A lone aspartate, flanked by valine and leucine, puts a negative charge on an otherwise largely hydrophobic stretch of helix in this target, a metal-dependent transcriptional regulator from Oscillospiraceae. The binder is a helical miniprotein of 68 residues. All structures and binding effects here come from computation, and none is measured at the bench.

Target sequence: MSAPMSTARLRYLLTIYQLGQGGPVRSVQIADRLDVTRASVNRMLAVLTREQVVQKEHYGRVQLTAQGLELASRCWRQYSDLCQVLESRLDLPAEQLSSQAIAVVADLGPDGVQGILDSVGRPA

Starting binder: MKEYEKFLSKKELKELAAVRIVIIELLLDALSKTKDPEERKNIIKVIPKYLKKLKEILEEMEEEKEEQ

The two are predicted to dock like this:
Amino acid sequence: MSAPMSTARLRYLLTIYQLGQGGPVRSVQIADRLDVTRASVNRMLAVLTREQVVQKEHYGRVQLTAQGLELASRCWRQYSDLCQVLESRLDLPAEQLSSQAIAVVADLGPDGVQGILDSVGRPA
Amino acid sequence: MKEYEKFLSKKELKELAAVRIVIIELLLDALSKTKDPEERKNIIKVIPKYLKKLKEILEEMEEEKEEQ
């Protein structure tokens, strides 16, 4: 649940979350958003299904499980907050900042990222 | 495809280095302020990874200077 995950798995999790708004998402939508092949999407969806983060539906659709939704929503908020911190300190393209923020969330996991976010407002 | 970085310009390398420096600063600041042992453990585990990423970019920038 709170264990770190790969950057790729997190990117898929957040993409499913954003596209579906809690509902089912077609694999082609994921492939288009991430600019990857459908074969790559299917392989990652199998991994996420084994981890009980997503569940498969009919006609190539997938949906986050309750556990997956809880994880995705927390990661999405932390990713968004971290992006804002980076944007406040750097004047760089949003795509580049987004990629780095995802990596940090994946590396630290939700509890570790929260430590960084909490410290940004703390006096020294 | 969007993450394909076969070759980065000198400007792009400087920008990526700046992002990595800020992340390292955030990690160090959090470590200095965070008292929860589990949070500290996670931060300590990640810091070497980001230092390595920064070192790699800096070395690439020096190689481009020597090739010019």
């Amino acid at each position: 649940m709170s264990a770190p995950m790969s950057t790729a798995r997190l990117r898929y999790l957040l993409t499913i979350y954003q596209l579906g708004q809690g509902g089912p998402v077609r694999s082609v939508q994921i492939a288009d958003r991430l600019d990857v092949t459908r074969a790559s999407v299917n392989r990652m969806l199998a991994v996420l299904t084994r981890e009980q983060v997503v569940q498969k539906e009919h006609y190539g659709r997938v949906q986050l499980t309750a556990q997956g939704l809880e994880l995705a929503s927390r990661c999405w908020r932390q990713y968004s907050d971290l992006c804002q911190v980076l944007e406040s300190r750097l004047d760089l393209p949003a795509e580049q900042l987004s990629s780095q923020a995802i990596a940090v969330v994946a590396d630290l996991g939700p509890d570790g990222v929260q430590g960084i976010l909490d410290s940004v407002g703390r006096p020294a | 495809m969007k993450e394909y970085e076969k070759f980065l310009s000198k400007k792009e390398l400087k920008e990526l280095a700046a992002v990595r420096i800020v992340i390292i600063e955030l990690l160090l600041d959090a470590l200095s302020k965070t008292k929860d042992p589990e949070e500290r453990k996670n931060i300590i585990k990640v810091i070497p990874k980001y230092l390595k990423k920064l070192k790699e970019i800096l070395e690439e920038m020096e190689e481009e200077k020597e090739e010019q």

The aspartate is Asp107, and the binder faces the site with its second and third helices. Residues numbered above 68 belong to the target, and lower numbers belong to the binder unless stated otherwise. Each mutant is built on the current lead, initially the starting design.

The first mutant combines methionine 1 to tyrosine, glutamate 3 to phenylalanine, alanine 18 to glycine and leucine 27 to valine. Met1 and Glu3 have no stable target contact, while on helix 2 Ala18 grazes Leu90 and Leu27 rests against Leu108 and Ile116. The set is predicted to weaken binding. The new aromatics find no lasting partner, and Val27 keeps Ile116 but loses Leu108. Shorter reach and a helix-loosening glycine may both contribute.

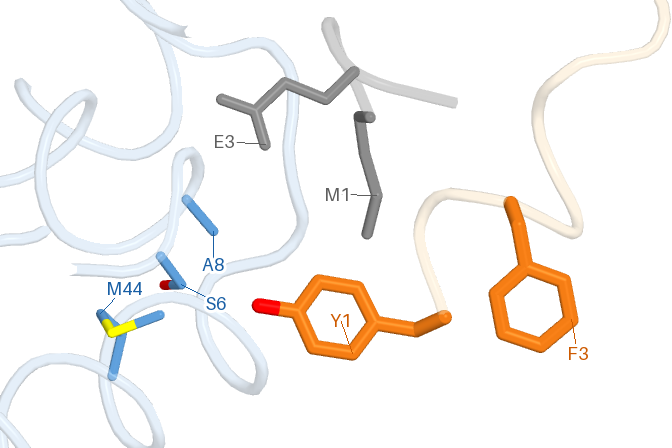
Glutamate 3 to phenylalanine and methionine 1 to tyrosine near target Ser6, Ala8 and Met44, with the old binder laid onto the new pose (old side chains gray, new ones orange, target residues blue). These views use one predicted model apiece and draw its polar contacts as dashes; the text goes by what most predictions agree on, which may be fewer bonds.

Next come leucine 16 to asparagine, valine 19 to glutamine, leucine 26 to threonine and valine 46 to methionine. Leu16 brushes Gln96 and Gln100, Val19 meets Leu90 and Gln100, Leu26 meets Val85, and Val46 on helix 3 meets Leu108. After these mutations, the binder is expected to hold on far more loosely than the current lead. No reliable pose emerges; making helix 2's hydrophobic face polar is a plausible cause.

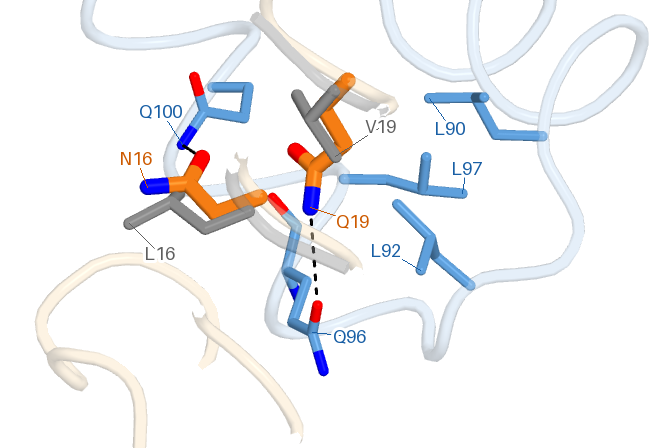
Valine 19 to glutamine and leucine 16 to asparagine, with target Leu90, Leu92, Gln96, Leu97 and Gln100.

Another mutant takes arginine 20 to serine, leucine 26 to phenylalanine, lysine 33 to glutamine and lysine 49 to arginine. Arg20 has no regular partner, Leu26 touches Val85, and Lys49 touches Asp107. Lys33 lies against Ser119 and Ala124 and hydrogen-bonds to the Arg122 backbone. Predicted binding worsens sharply. The complex is too uncertain to reveal which mutation is responsible.

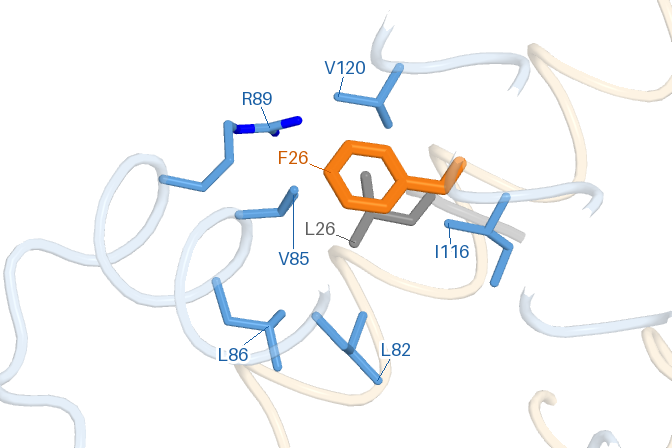
Leucine 26 to phenylalanine, with target Val85, Leu86, Arg89, Ile116 and Val120.

Glutamate 15 to asparagine is paired with valine 46 to glutamine, at positions touching Leu92 and Leu108 respectively. Versus the current lead, the pair is predicted to bind better, and both mutations are carried forward. Asn15 keeps Leu92 and adds a hydrogen bond to Gln96, while Gln46 stays against Leu108. Neutral amides may suit these spots, where hydrophobic and polar groups meet, though neither mutation is tested alone.

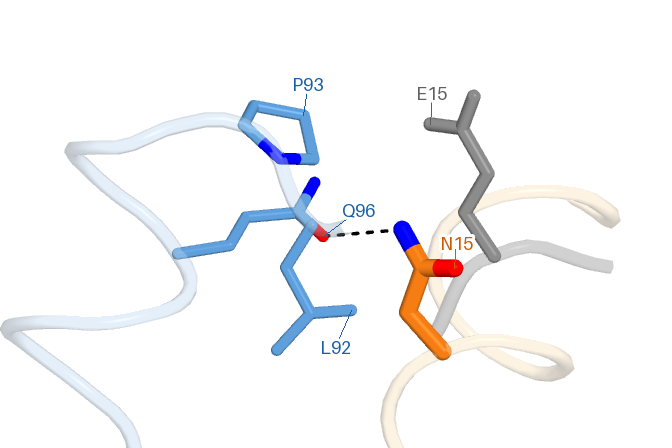
Glutamate 15 to asparagine, with target Leu92, Pro93 and Gln96.

The following mutant has asparagine 15 to glutamine, alanine 18 to valine, lysine 33 to glutamine and tyrosine 50 to asparagine. In the lead, Ala18 touches Leu90 and Tyr50 touches Leu108, while Asn15, Lys33 and Tyr50 hydrogen-bond to Gln96, the Ser119 backbone and Asp107 respectively. By the model's reckoning, this is a much weaker binder. It cannot be placed with confidence, perhaps because several polar anchors are disturbed together.

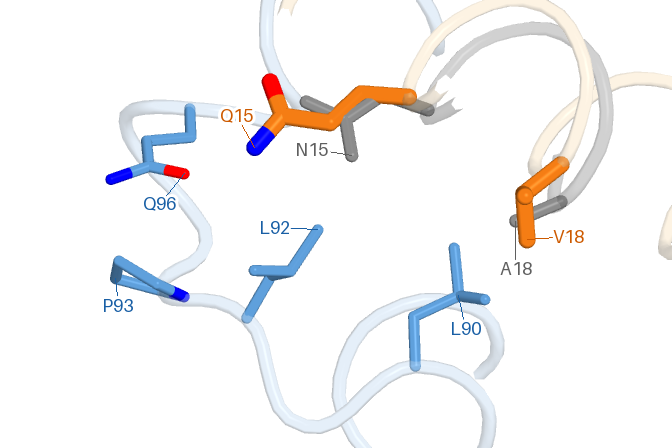
Asparagine 15 to glutamine and alanine 18 to valine, with target Leu90, Leu92, Pro93 and Gln96.

Asparagine 15 to leucine comes with leucine 26 to phenylalanine, leucine 27 to tyrosine and glutamate 39 to asparagine. Asn15 bonds to Gln96, both leucines now lean on Ile116, and Glu39 sits near the like-charged Asp118. Scoring suggests far poorer binding, with no dependable pose. Adjacent aromatic rings may crowd the surface around Ile116, outweighing any relief of charge repulsion.

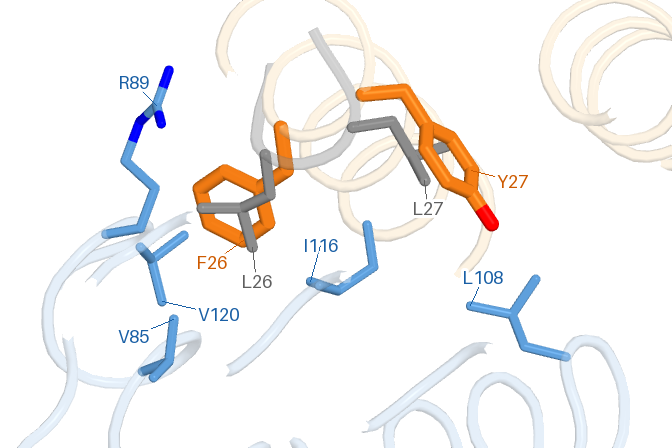
Leucine 26 to phenylalanine and leucine 27 to tyrosine, with target Val85, Arg89, Leu108, Ile116 and Val120.

The next set is leucine 16 to isoleucine, leucine 26 to glycine, glutamine 46 to phenylalanine and tyrosine 50 to tryptophan. The old residues contact Gln100, Ile116, Leu108, and Asp107 with Leu108, in that order. The set weakens computed binding. Phe46 keeps Leu108, and Trp50 preserves the Asp107 hydrogen bond while reaching Val104, but Ile16 and Gly26 only skim the target. Lost packing on helix 2 is the likely cost.

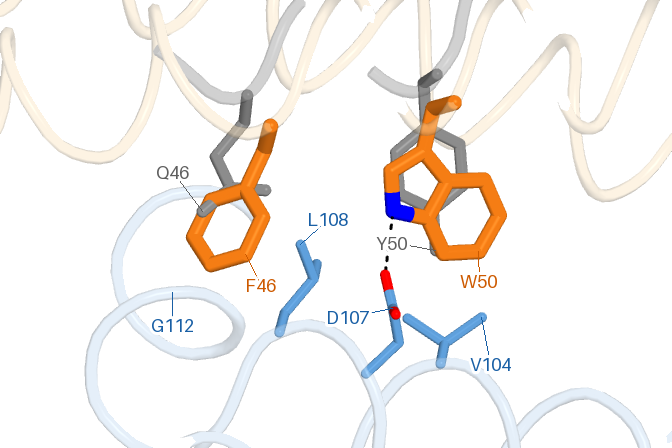
Tyrosine 50 to tryptophan and glutamine 46 to phenylalanine, with target Val104, Asp107, Leu108 and Gly112.

Methionine 1 to leucine joins alanine 18 to histidine, valine 19 to isoleucine and leucine 26 to phenylalanine. Met1 is unengaged, Ala18 and Val19 share Leu90, Val19 also meets Gln100, and Leu26 meets Ile116. After these mutations, the modelled grip is looser than the current lead's. His18 scarcely reaches Leu90, yet Ile19 adds Leu92, Gln96 and Leu97, and Phe26 adds Val85, Arg89 and Val120. Leu1 even finds the target's Arg11, Leu14, Thr15 and Ile102. These broader contacts do not explain the decline.

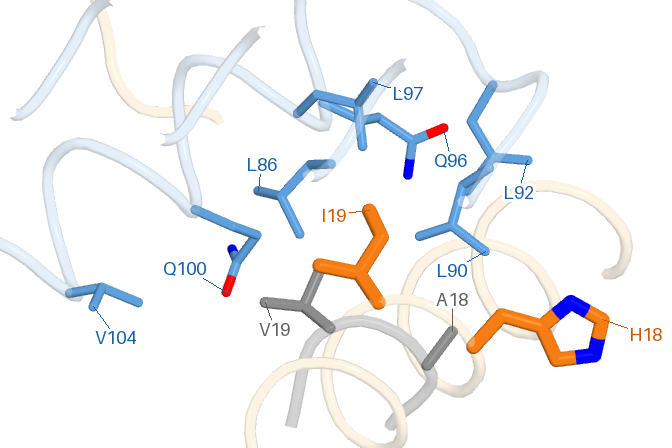
Valine 19 to isoleucine and alanine 18 to histidine, with target Leu90, Leu92, Gln96, Leu97 and Gln100.

Asparagine 15 to tyrosine and lysine 53 to tyrosine replace residues that form a hydrogen bond to Gln96 and a salt bridge with Asp107. Predicted binding holds about level, and the lead is unchanged. Tyr15 spreads over Leu92, Pro93 and Gln96, while Tyr53 hardly meets Asp107. Ring packing may offset the lost polar bonds.

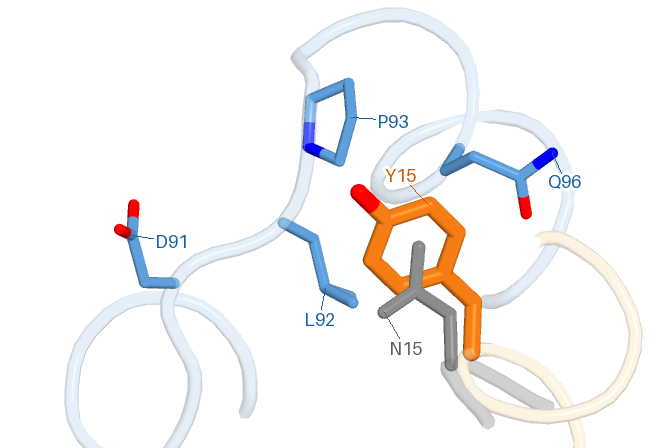
Asparagine 15 to tyrosine, with target Asp91, Leu92, Pro93 and Gln96.

Leucine 26 to alanine, on its own, alters a residue resting on Ile116. Versus the current lead, it is predicted to bind far worse. Ala26 still touches Ile116, but a methyl group probably cannot fill the hydrophobic space that leucine occupies.

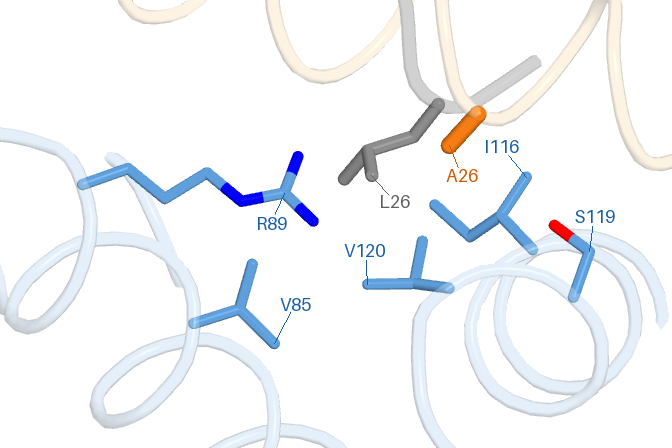
Leucine 26 to alanine, with target Val85, Arg89, Ile116, Ser119 and Val120.

Asparagine 42 to leucine changes a helix 3 residue in faint contact with Asp111 and Gly112. By the model's reckoning, the mutant is about as good as the current lead, which stays. Leu42 settles against Asp111, a charged partner that presumably offers little to a hydrophobic side chain.

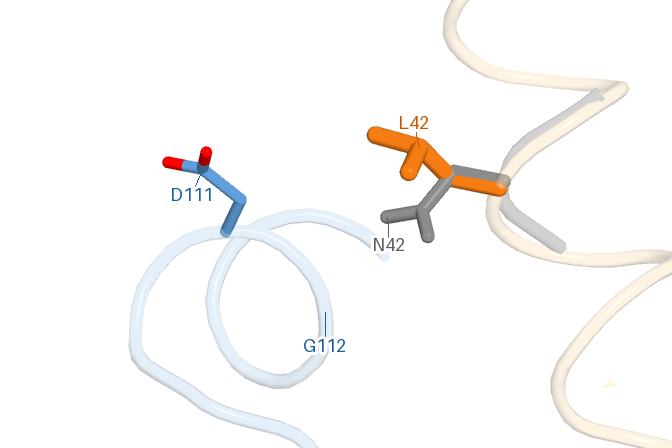
Asparagine 42 to leucine, with target Asp111 and Gly112.

Valine 19 to methionine acts at the contact with Leu90 and Gln100. Scoring suggests poorer binding, although Met19 also reaches Leu86 and Leu97. The contacts give no clear reason; a long, flexible chain may cost more to immobilize than a compact, branched one.

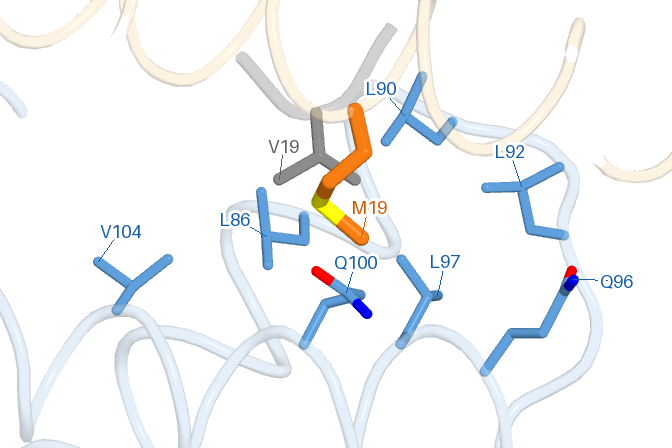
Valine 19 to methionine, with target Leu86, Leu90, Leu97 and Gln100.

Glutamate 12 to glutamine removes a charge from a helix 2 residue that brushes Gln96. It leaves predicted binding essentially unchanged and is not kept. Gln12 makes the same glancing contact, so charge seems to matter little here.

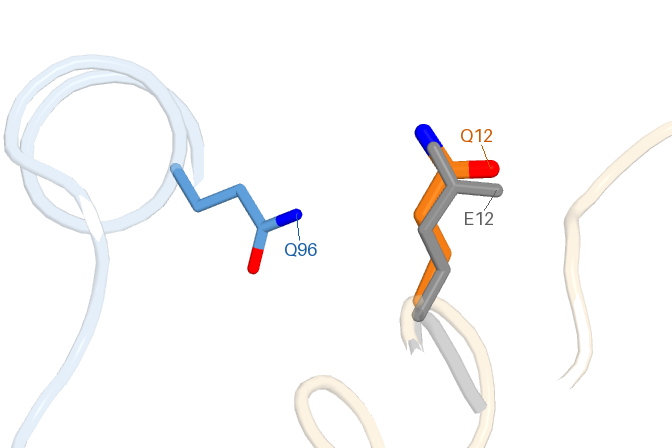
Glutamate 12 to glutamine, with target Gln96.

Isoleucine 43 to tyrosine changes a helix 3 residue with no persistent target contact. After this mutation, the binder is expected to hold on more tightly, and it becomes the current lead. Tyr43 lies against Leu108 and Gly112 and hydrogen-bonds to the Gly112 backbone. Glycine leaves the main chain exposed, which likely lets the ring approach and place its hydroxyl. Elsewhere, Leu26 regains Val85, Leu27 regains Leu108 and Arg20 bonds to Gln100, while Tyr50 leaves Leu108 and the Lys53 salt bridge lapses.

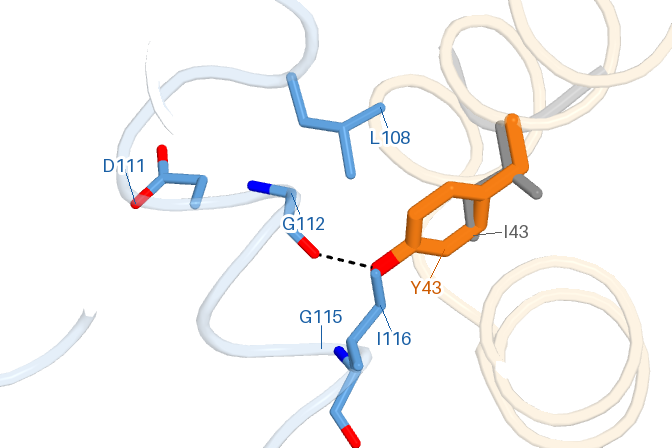
Isoleucine 43 to tyrosine, with target Leu108, Asp111, Gly112, Gly115 and Ile116, and the old binder laid onto the new pose.

The next mutant carries lysine 33 to histidine, glutamate 39 to arginine, tyrosine 43 to threonine and glutamine 46 to tyrosine. Glu39 grazes Asp111, while Lys33, Tyr43 and Gln46 bond to the backbones of Ser119, Gly112 and Asp107 respectively. Computed binding worsens. His33 shifts to Arg122, Arg39 forms a salt bridge with Asp118, and Tyr46 bonds to the Leu108 backbone. Thr43 loses touch with the target and helix 2 sheds hydrophobic contacts, which probably outweighs those gains.

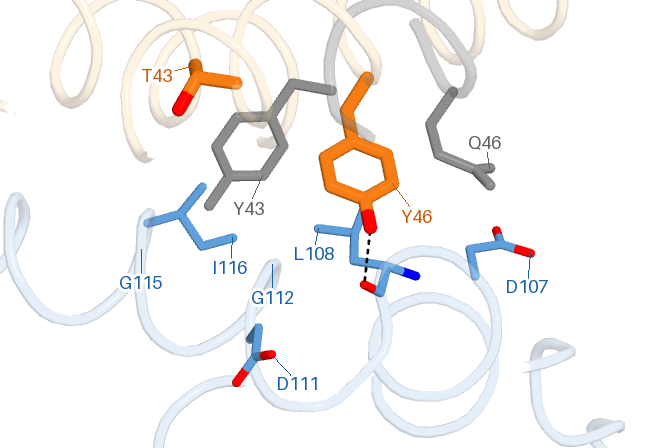
Glutamine 46 to tyrosine and tyrosine 43 to threonine, with target Asp107, Leu108, Asp111, Gly112 and Ile116.

Glutamate 12 to glutamine returns alongside alanine 18 to glutamate, valine 19 to isoleucine and proline 37 to arginine. In this lead, Glu12 and Pro37 lack stable contacts, Ala18 skims Leu90, and Val19 meets Leu90, Leu97 and Gln100. Versus the current lead, the mutant is predicted to bind better, and all four mutations are kept. Ile19 extends to Leu92 and Gln96, Gln12 lies against Gln96 and bonds to it through its own backbone, and the Lys53 salt bridge returns. Glu18 stays marginal and Arg37 unengaged. Fuller branched packing may help, but Ile19 also appears in an earlier, poorer mutant and is never isolated.

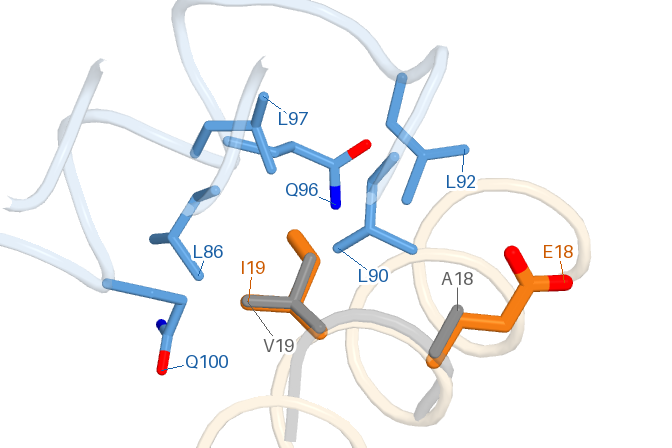
Valine 19 to isoleucine and alanine 18 to glutamate, with target Leu90, Leu92, Gln96, Leu97 and Gln100.

Leucine 16 to alanine and leucine 26 to alanine shorten side chains that contact Gln100, and Val85 with Ile116, respectively. By the model's reckoning, this is a much weaker binder than the current lead. Ala16 only brushes Gln100, Ala26 trades Val85 for Val120, and both the Lys33 bond to Ser119 and the Lys53 salt bridge disappear. The earlier single mutant suggests that losing Leu26 could suffice to explain this.

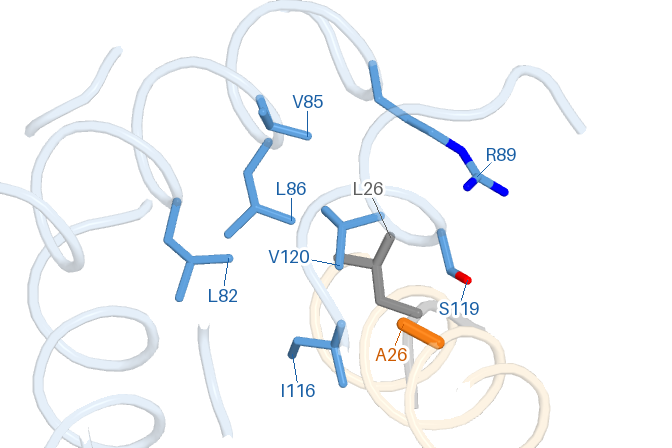
Leucine 26 to alanine, with target Val85, Leu86, Arg89, Ile116, Ser119 and Val120.

The best design overall carries Gln12, Asn15, Glu18, Ile19, Arg37, Tyr43 and Gln46. It is predicted to bind far better than the start, with a confidently modelled interface.

Final binder: MKEYEKFLSKKQLKNLAEIRIVIIELLLDALSKTKDREERKNYIKQIPKYLKKLKEILEEMEEEKEEQ

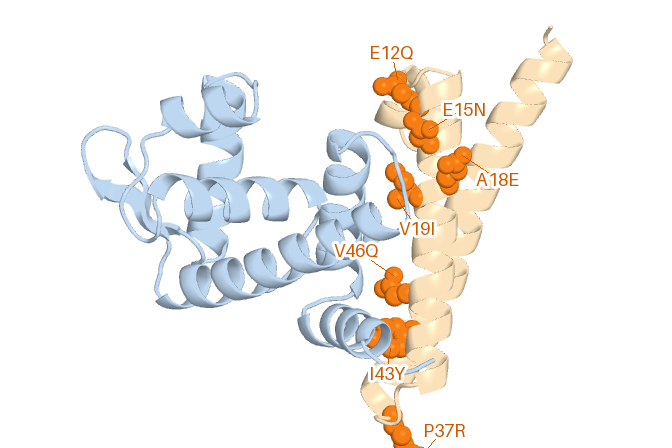
The whole final complex, with the target pale blue, the binder pale orange and side chains that differ from the start as orange spheres.

For this target, the predictions favor an aliphatic face on helix 2: a compact, branched residue at 19 by Leu90 and Leu97, Val22 by Arg89 and Leu90, Ile23 on Val104, Leu26 across Val85 and Ile116, and Leu27 on Leu108. On helix 3 they favor side chains that both pack and hydrogen-bond, most clearly Tyr43 at Gly112, with Gln46 and Tyr50 at Asp107. Polar contacts finish the edges, with Asn15 at Gln96, Lys33 at Ser119 and Lys53 at Asp107, though positions 15 and 53 tolerate tyrosine together. The predictions argue against methionine at 19 and, above all, against shrinking Leu26. Every mutant that replaces that leucine, whether with a smaller, polar or aromatic residue, is computed to bind worse.